Engineer: The target is rubrerythrin from Orenia marismortui: MYKTFNFDARELIDVAVKLEEEGYGFYKNLANLVSLKDVQKLFDFLASEEKVHKSKFKEMGKELATIDKHESYDGEYEDYIKSLINTHVINDLDLSIEKIKDNPQERKAIELAIRFEKDSIIAFNEFRKVMSDKHKKTIDQLIKEEKKHLVKLIRIKEGL

The starting design is a 64-residue minibinder: MRRRDDDDDDDDEDRLFVLFFLLFALRRALQYIEIAIAVFGNTPELKKKKKEITELFRYFERML

A model of the two together, with the target as the first chain:
């Protein structure tokens, strides 16, 4: 099946949790830097949802951490994972007001967020099809959250 | 010889599920970067970060 698939589940879960935590700070910073109120609302909402996602991923990680295999990556893989775990993935970027371009595409940011939520729902539904009942409940919870995000983002886009 | 779980299929499925979490998180990181590009433009710093995360995404995607 997956002959080359050997990972320490804790390390992968830690990367996922780290990315959600960094997403919170990222969106809060952007909310303070952009000018359009609807885009500010978008980023504030996305920041609040990253806190929810971080907590959900930690809870899910406790269930998956019962996987008792401790397997090392090969050297190339290990270097990638170490880089993600030990350094900031997003928050080491210098995002300051002096770097905002003259005509920022703030409304495009809303469209991008909507597209990514739709793509996530599609990906989760496809992944759900190949999982047993053990994991389908967790995937359904994720789909439910992404659908709530999509509705909220559409309301923000429409000025609601 | 060690056997804690009932079935090797369960272990393979759990590893696939964990890999899916990682891929989902990497895709969200690319989402953050694309939104930043819309606001700040495609600065050299953002271009480098996008390349790094894309390479990691491709790397783990090939393991599916």
């Amino acid at each position: 099946m997956y002959k080359t698939f050997n990972f320490d589940a804790r390390e992968l879960i830690d990367v996922a949790v780290k990315l959600e935590e960094e997403g919170y700070g990222f969106y809060k910073n952007l909310a303070n830097l952009v000018s359009l109120k609807d885009v500010q609302k978008l980023f504030d909402f996305l920041a609040s949802e990253e806190k929810v996602h971080k907590s959900k991923f930690k809870e899910m990680g406790k269930e998956l951490a019962t996987i008792d295999k401790h397997e090392s990556y090969d050297g190339e893989y290990e270097d990638y994972i170490k880089s993600l775990i030990n350094t900031h993935v997003i928050n080491d970027l210098d995002l300051s007001i002096e770097k905002i371009k003259d005509n920022p595409q703030e409304r495009k940011a809303i469209e991008l967020a909507i597209r990514f939520e739709k793509d996530s729902i599609i990906a989760f539904n496809e992944f759900r099809k190949v999982m047993s009942d053990k994991h389908k409940k967790t995937i359904d919870q994720l789909i439910k959250e992404e659908k709530k995000h999509l509705v909220k983002l559409i309301r923000i886009k429409e000025g609601l | 010889m060690r056997r804690r779980d009932d079935d090797d299929d369960d272990d393979d499925e759990d590893r696939l599920f964990v890999l899916f979490f990682l891929l989902f998180a990497l895709r969200r990181a690319l989402q953050y970067i694309e939104i930043a590009i819309a606001v700040f433009g495609n600065t050299p710093e953002l271009k480098k970060k996008k390349k790094e995360i894309t390479e990691l995404f491709r790397y783990f995607e090939r393991m599916l």

Where does it sit?

Analyst: Its first helix lies along a largely hydrophobic groove between target helices, lined by Leu12, Leu19, Phe57, Phe124 and Phe127, with an acidic patch at Glu20, Glu50 and Glu117. Its second helix meets the target from Tyr77 to Leu93. Each effect reflects a model's rating of a predicted interface, so structures and outcomes alike are computed, not measured.

Engineer: What happens with histidine in place of Arg4 in a binder loop, plus aspartate in place of Arg15 and tyrosine in place of Ala38 in the first helix?

Analyst: The variant is less likely to bind, by the model, and cannot be placed reliably. Originally, binder Arg15 pairs with target Glu71, binder Ala38 makes a backbone hydrogen bond to target Gln105, and binder Arg4 has no lasting partner. Lost charge pairing or added bulk could be responsible.

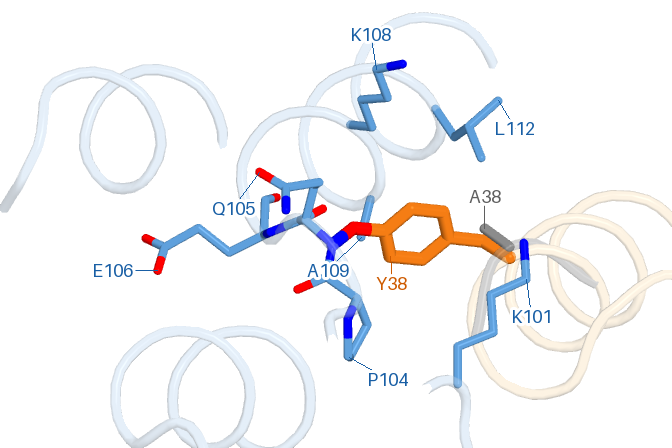
Tyrosine in place of binder Ala38, with the old side chain gray, the new one orange, and target residues including Gln105, Lys108 and Leu112 blue. Only one of the repeated predictions is pictured each time, with dashes for its possible hydrogen bonds; the description keeps to bonds found in a majority of the models.

Engineer: And valine in place of Leu22, in the first helix?

Analyst: The model makes binding less likely. Leucine rests against target Leu12 and Val15, while the variant finds no dependable position. Valine's shorter reach or weaker preference for helices may explain that.

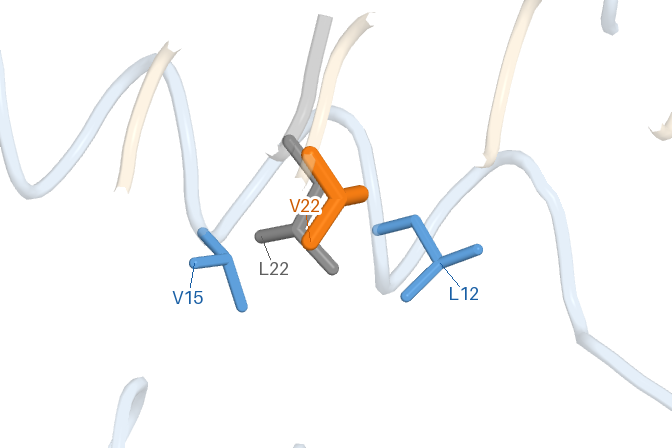
Valine in place of binder Leu22, beside target Leu12 and Val15.

Engineer: What about isoleucine in place of Phe21 and alanine in place of Tyr32 in the first helix, with phenylalanine in place of Met63 in the second?

Analyst: This variant is far more likely to bind, by the model, and becomes the current lead. Isoleucine keeps target Phe57 and Met60 and adds Ile13. Alanine stays against target Phe26 and Tyr27 but gives up tyrosine's other contacts, including a hydrogen bond to Glu50. The new phenylalanine loses methionine's contact with target Phe7. Smaller side chains may let the first helix seat better, though no single mutation can take the credit.

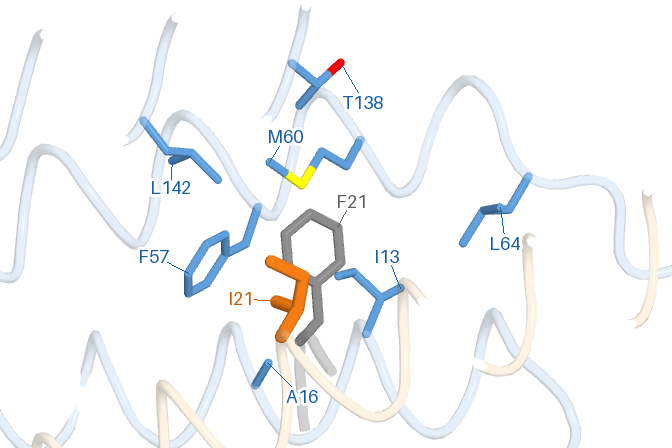
Isoleucine in place of binder Phe21, among target Ile13, Phe57 and Met60.

Engineer: On that lead, how do leucine in place of Phe17, glutamate in place of Ala38 and phenylalanine in place of Tyr59 fare?

Analyst: Binding is predicted to be far less likely, and the binder shifts. Leucine retains target Met60 and His135 but loses Phe127, Met131, Thr138 and Ile139. Glutamate pairs with target Arg115, where alanine only grazes Gln105 and Leu112. On the second helix, position 59 trades target Tyr80 for Phe5. Either the lost aromatic packing or the new charge could be moving the binder.

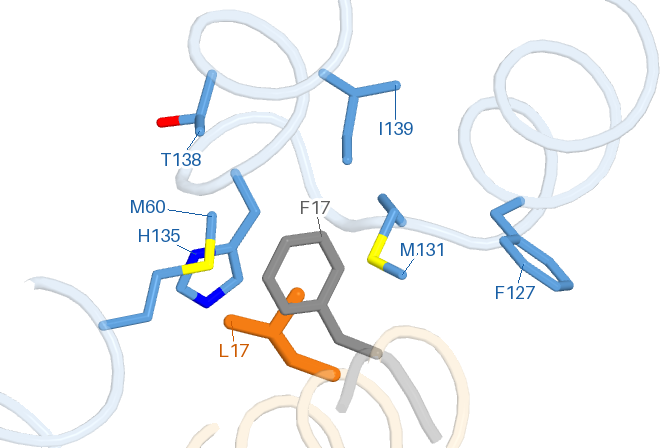
Leucine in place of binder Phe17, with target Met60, Phe127 and His135.

Engineer: Suppose the first helix has tyrosine in place of Arg15, tyrosine in place of Phe17 and arginine in place of Ile35.

Analyst: By the model, it is much less likely to bind, with no trustworthy placement. In the current lead, those positions touch target Phe5 and Phe7, the pocket around Phe127, and Leu46 and Ala113, respectively. Burying a hydroxyl or a charge on such nonpolar surfaces is plausibly costly.

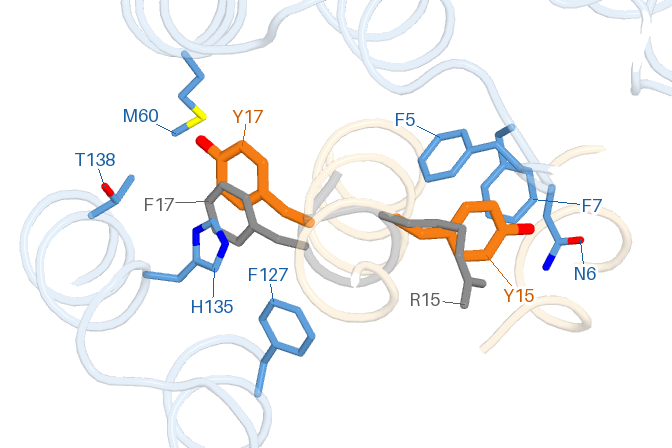
Tyrosines in place of binder Arg15 and Phe17, overlaid on the earlier pose near target Phe5, Phe7 and Phe127.

Engineer: What does isoleucine in place of Lys49 do in the second helix?

Analyst: It leaves the design far less likely to bind in the prediction. Both residues touch target Val89 and Leu93, but only lysine adds a hydrogen bond to the Val89 backbone and a salt bridge to Asp92. Its charged tip seems to supply something that hydrophobic contact cannot replace.

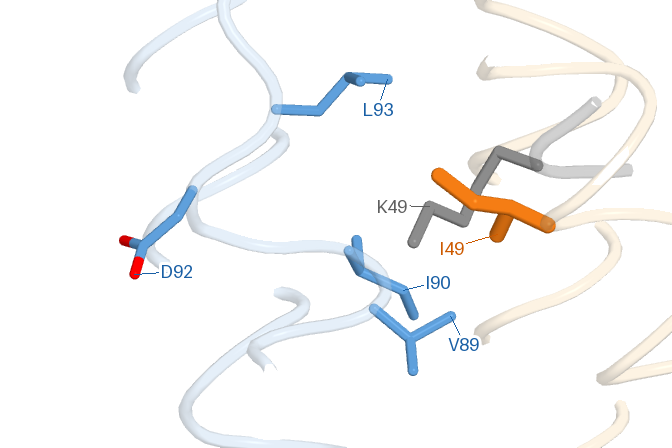
Isoleucine in place of binder Lys49, near target Val89, Asp92 and Leu93.

Engineer: How about tyrosine in place of Asp11, leucine in place of Ala25 and leucine in place of Tyr59?

Analyst: The model finds binding much less likely and settles on no clear arrangement. In the current lead, binder Asp11 has no stable contact, Ala25 sits against target Ala16 and Leu19, and binder Tyr59 meets target Tyr77 and Tyr80. Leucine may overfill the space at 25, midway along the first helix, but that mutation is not isolated.

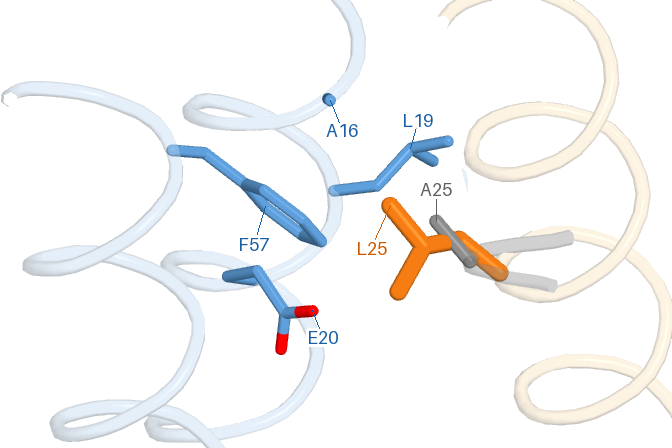
Leucine in place of binder Ala25, facing target Ala16, Leu19 and Glu20.

Engineer: And valine in place of Tyr59, alone?

Analyst: That variant is less likely to bind, according to the model. Valine keeps target Tyr80 but loses Tyr77. Although binder Phe63 picks up that contact, the patch appears to prefer a larger ring at 59.

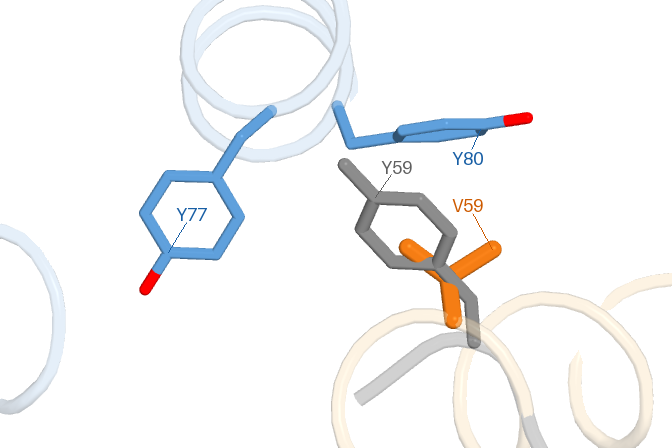
Valine in place of binder Tyr59, beside target Tyr77 and Tyr80.

Engineer: Next door, what about valine in place of Phe60?

Analyst: It is about as likely to bind, by the model, so the current lead stays. Phenylalanine lies against target Tyr80, Ile81 and Leu84, whereas valine just brushes Ile81. The contacts do not explain why that loss is tolerated.

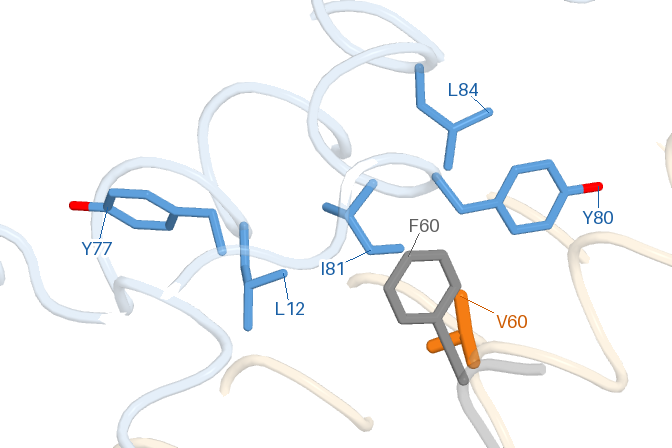
Valine in place of binder Phe60, near target Tyr80, Ile81 and Leu84.

Engineer: Back in the first helix, what comes of tyrosine in place of Phe20?

Analyst: The predicted chance of binding is essentially unchanged, and phenylalanine stays. Tyrosine holds on to target Phe127 while losing Ala123 and Phe124. Keeping a ring against that one partner may be enough.

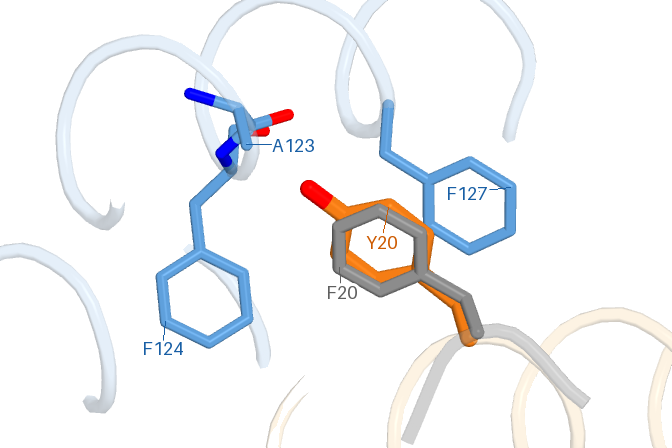
Tyrosine in place of binder Phe20, with target Ala123, Phe124 and Phe127.

Engineer: One turn along, how does tryptophan in place of Phe24 fare?

Analyst: The variant is more likely to bind, by the model, and becomes the current lead. Tryptophan preserves contacts with target His53, Phe57, Ser120, Phe124 and Glu146, reaches Phe116, and hydrogen bonds to Ser120. A larger ring bearing a donor seems to suit this partly polar pocket. Nearby, binder Arg28 swaps a salt bridge with target Glu117 for one with Glu20.

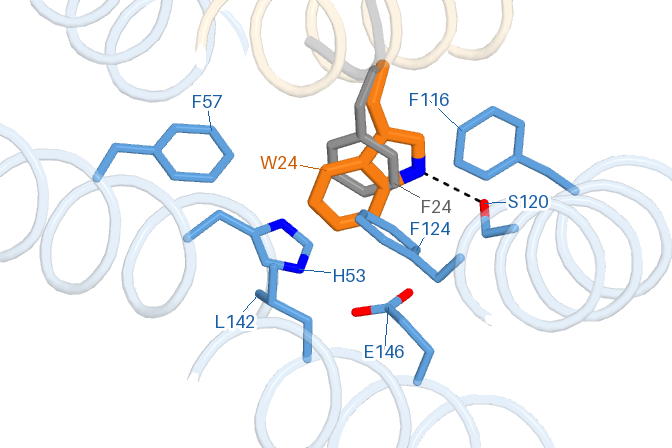
Tryptophan in place of binder Phe24, among target His53, Phe116, Ser120 and Phe124.

Engineer: What about alanine in place of Val18, earlier in that helix?

Analyst: Binding becomes more likely in the model, so this mutation joins the current lead. Alanine touches the same target residues as valine: Ala9, Leu12 and Ile13. Meanwhile, binder Ile21 regains target Ile13, and binder Arg28 recovers target Glu117. Alanine's small size and liking for helices may improve the fit.

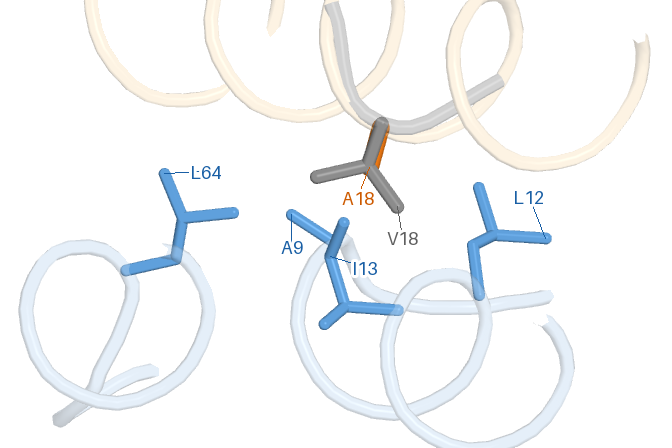
Alanine in place of binder Val18, against target Ala9, Leu12 and Ile13.

Engineer: What does glutamate in place of Ala38 do by itself?

Analyst: It makes binding far less likely, by the model. Alanine nestles against target Lys108 and Ala109, while glutamate pairs with Arg115. The binder shifts, and its distant Glu13 loses its hydrogen bonds to target Ser132. The new salt bridge apparently comes at the expense of the whole helix's alignment.

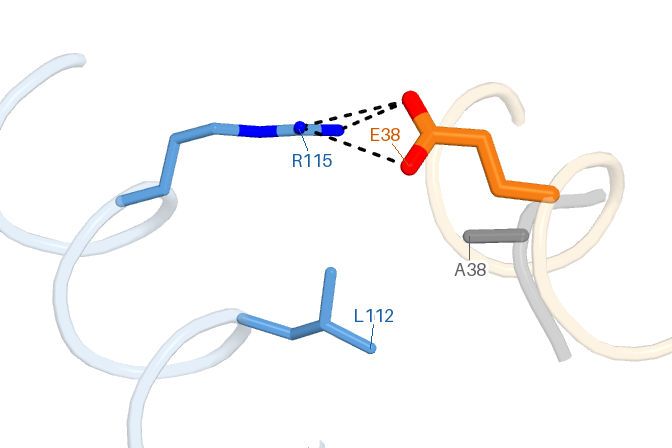
Glutamate in place of binder Ala38, near target Leu112 and Arg115, with the old binder overlaid on the new pose.

Engineer: And aspartate in place of Glu13, near the start of the first helix?

Analyst: The model rates it about equally likely to bind, and it is not carried forward. Aspartate gives up packing against target Met131, Ser132 and His135 but keeps the hydrogen bonds to Ser132, which may be what matters here.

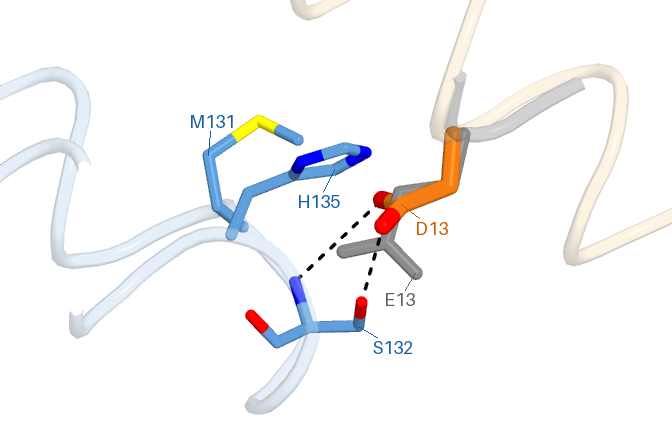
Aspartate in place of binder Glu13, beside target Met131, Ser132 and His135.

Engineer: Consider isoleucine in place of Asp14, glutamate in place of Leu16 and glutamate in place of Tyr59.

Analyst: That combination is predicted to be far less likely to bind, and the binder moves. Isoleucine keeps target Leu64 but loses aspartate's salt bridge to Lys134 and hydrogen bond to His135. Position 16 leaves target Phe127, and position 59 goes from resting on target Phe7, Tyr77 and Ile81 to skimming Tyr77. Each mutation may mismatch its surroundings, but their shares are unknown.

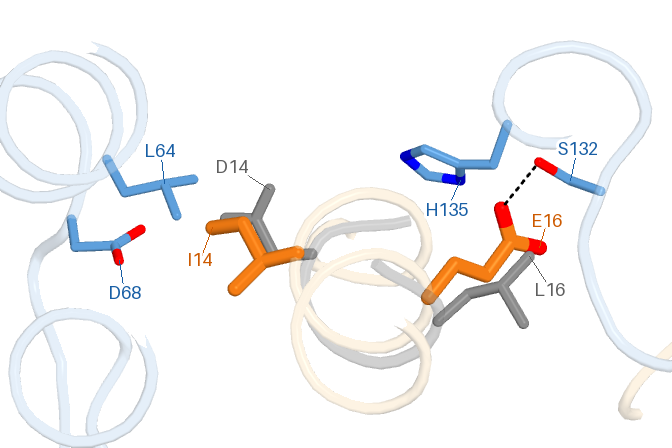
Isoleucine in place of binder Asp14 and glutamate in place of Leu16, near target Leu64, Ser132 and His135, with the old binder overlaid on the new pose.

Engineer: What follows from valine in place of Leu22, lysine in place of Ala25 and glutamate in place of Leu56?

Analyst: By the model, this variant is much less likely to bind. Valine retains target Leu12, Val15 and Ala16. Lysine leaves target Ala16 and pairs with Glu20 and Glu50, while glutamate, on the second helix, loosens the contact with target Leu84. Binder Trp24 also loses packing against target Phe116 and Ser120. Lysine may disturb its neighbour, though any of these mutations could contribute.

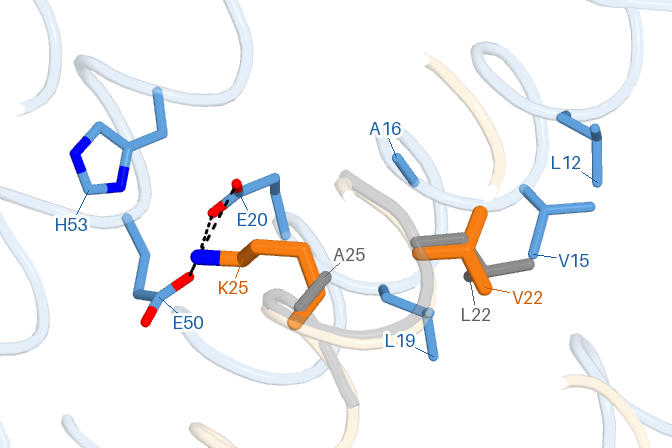
Lysine in place of binder Ala25 and valine in place of Leu22, with target Leu12, Ala16, Glu20 and Glu50.

Engineer: How about asparagine in place of Trp24?

Analyst: Binding is far less likely in the model, and the binder's position becomes uncertain. Tryptophan spans the target pocket from His53 and Phe57 to Phe116 and Phe124. Asparagine can donate a hydrogen bond too, but is probably too small and polar to fill that space.

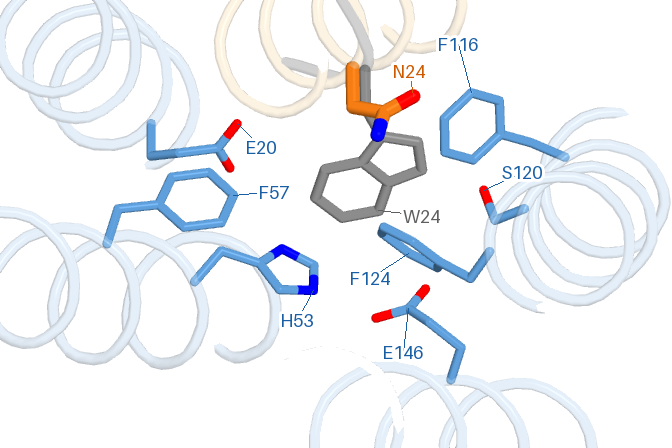
Asparagine in place of binder Trp24, overlaid on the earlier pose among target Phe57, Phe116 and Ser120.

Engineer: And lysine in place of Arg28, a turn further along?

Analyst: The variant is about as likely to bind, by the model, so arginine stays. Lysine keeps salt bridges to target Glu49 and Glu50 but loses those to Glu20 and Glu117 and the hydrogen bond to His53. Positive charge at this acidic patch may matter more than the exact network.

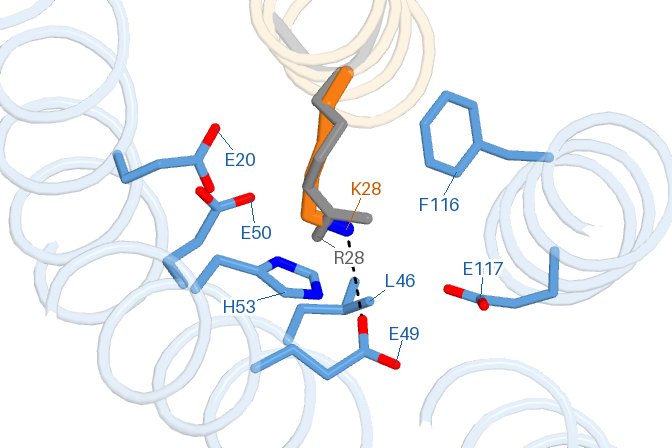
Lysine in place of binder Arg28, among target Glu20, Glu49, Glu50 and Glu117.

Engineer: Which design comes out best overall?

Analyst: The one carrying Ala18, Ile21, Trp24, Ala32 and Phe63. By the model, it is far more likely to bind than the start, and its interface is predicted with confidence. Its sequence is: MRRRDDDDDDDDEDRLFALFILLWALRRALQAIEIAIAVFGNTPELKKKKKEITELFRYFERFL

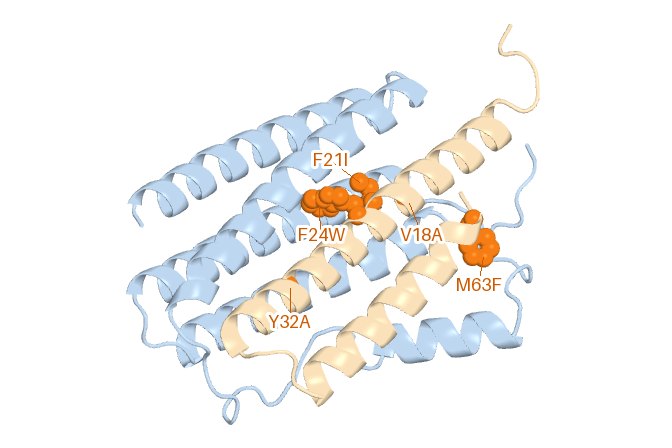
The whole final complex, with the target pale blue, the binder pale orange and side chains that differ from the start as orange spheres.

Engineer: So what does this target want from a binder?

Analyst: The predictions favor a first helix that mixes large and small side chains. Tryptophan at binder position 24 fills the pocket by target Ser120, and alanine suits binder position 18. The binder's Phe17, Ile21, Ala25, Ala32 and Ile35 fit this pattern, though they are judged only in combined mutations. Leucine is favored at 22, and either arginine or lysine serves at 28, facing the target's glutamates. On the second helix, the predictions favor lysine at 49, by the backbone of target Val89, and tyrosine at 59, against target Tyr77.

Binder positions 13, 20 and 60 tolerate aspartate, tyrosine and valine, respectively. The predictions argue against a small polar residue at 24, valine at 22 or 59, isoleucine at 49 and glutamate at 38. They also suggest caution with any new salt bridge that costs contacts elsewhere along the groove.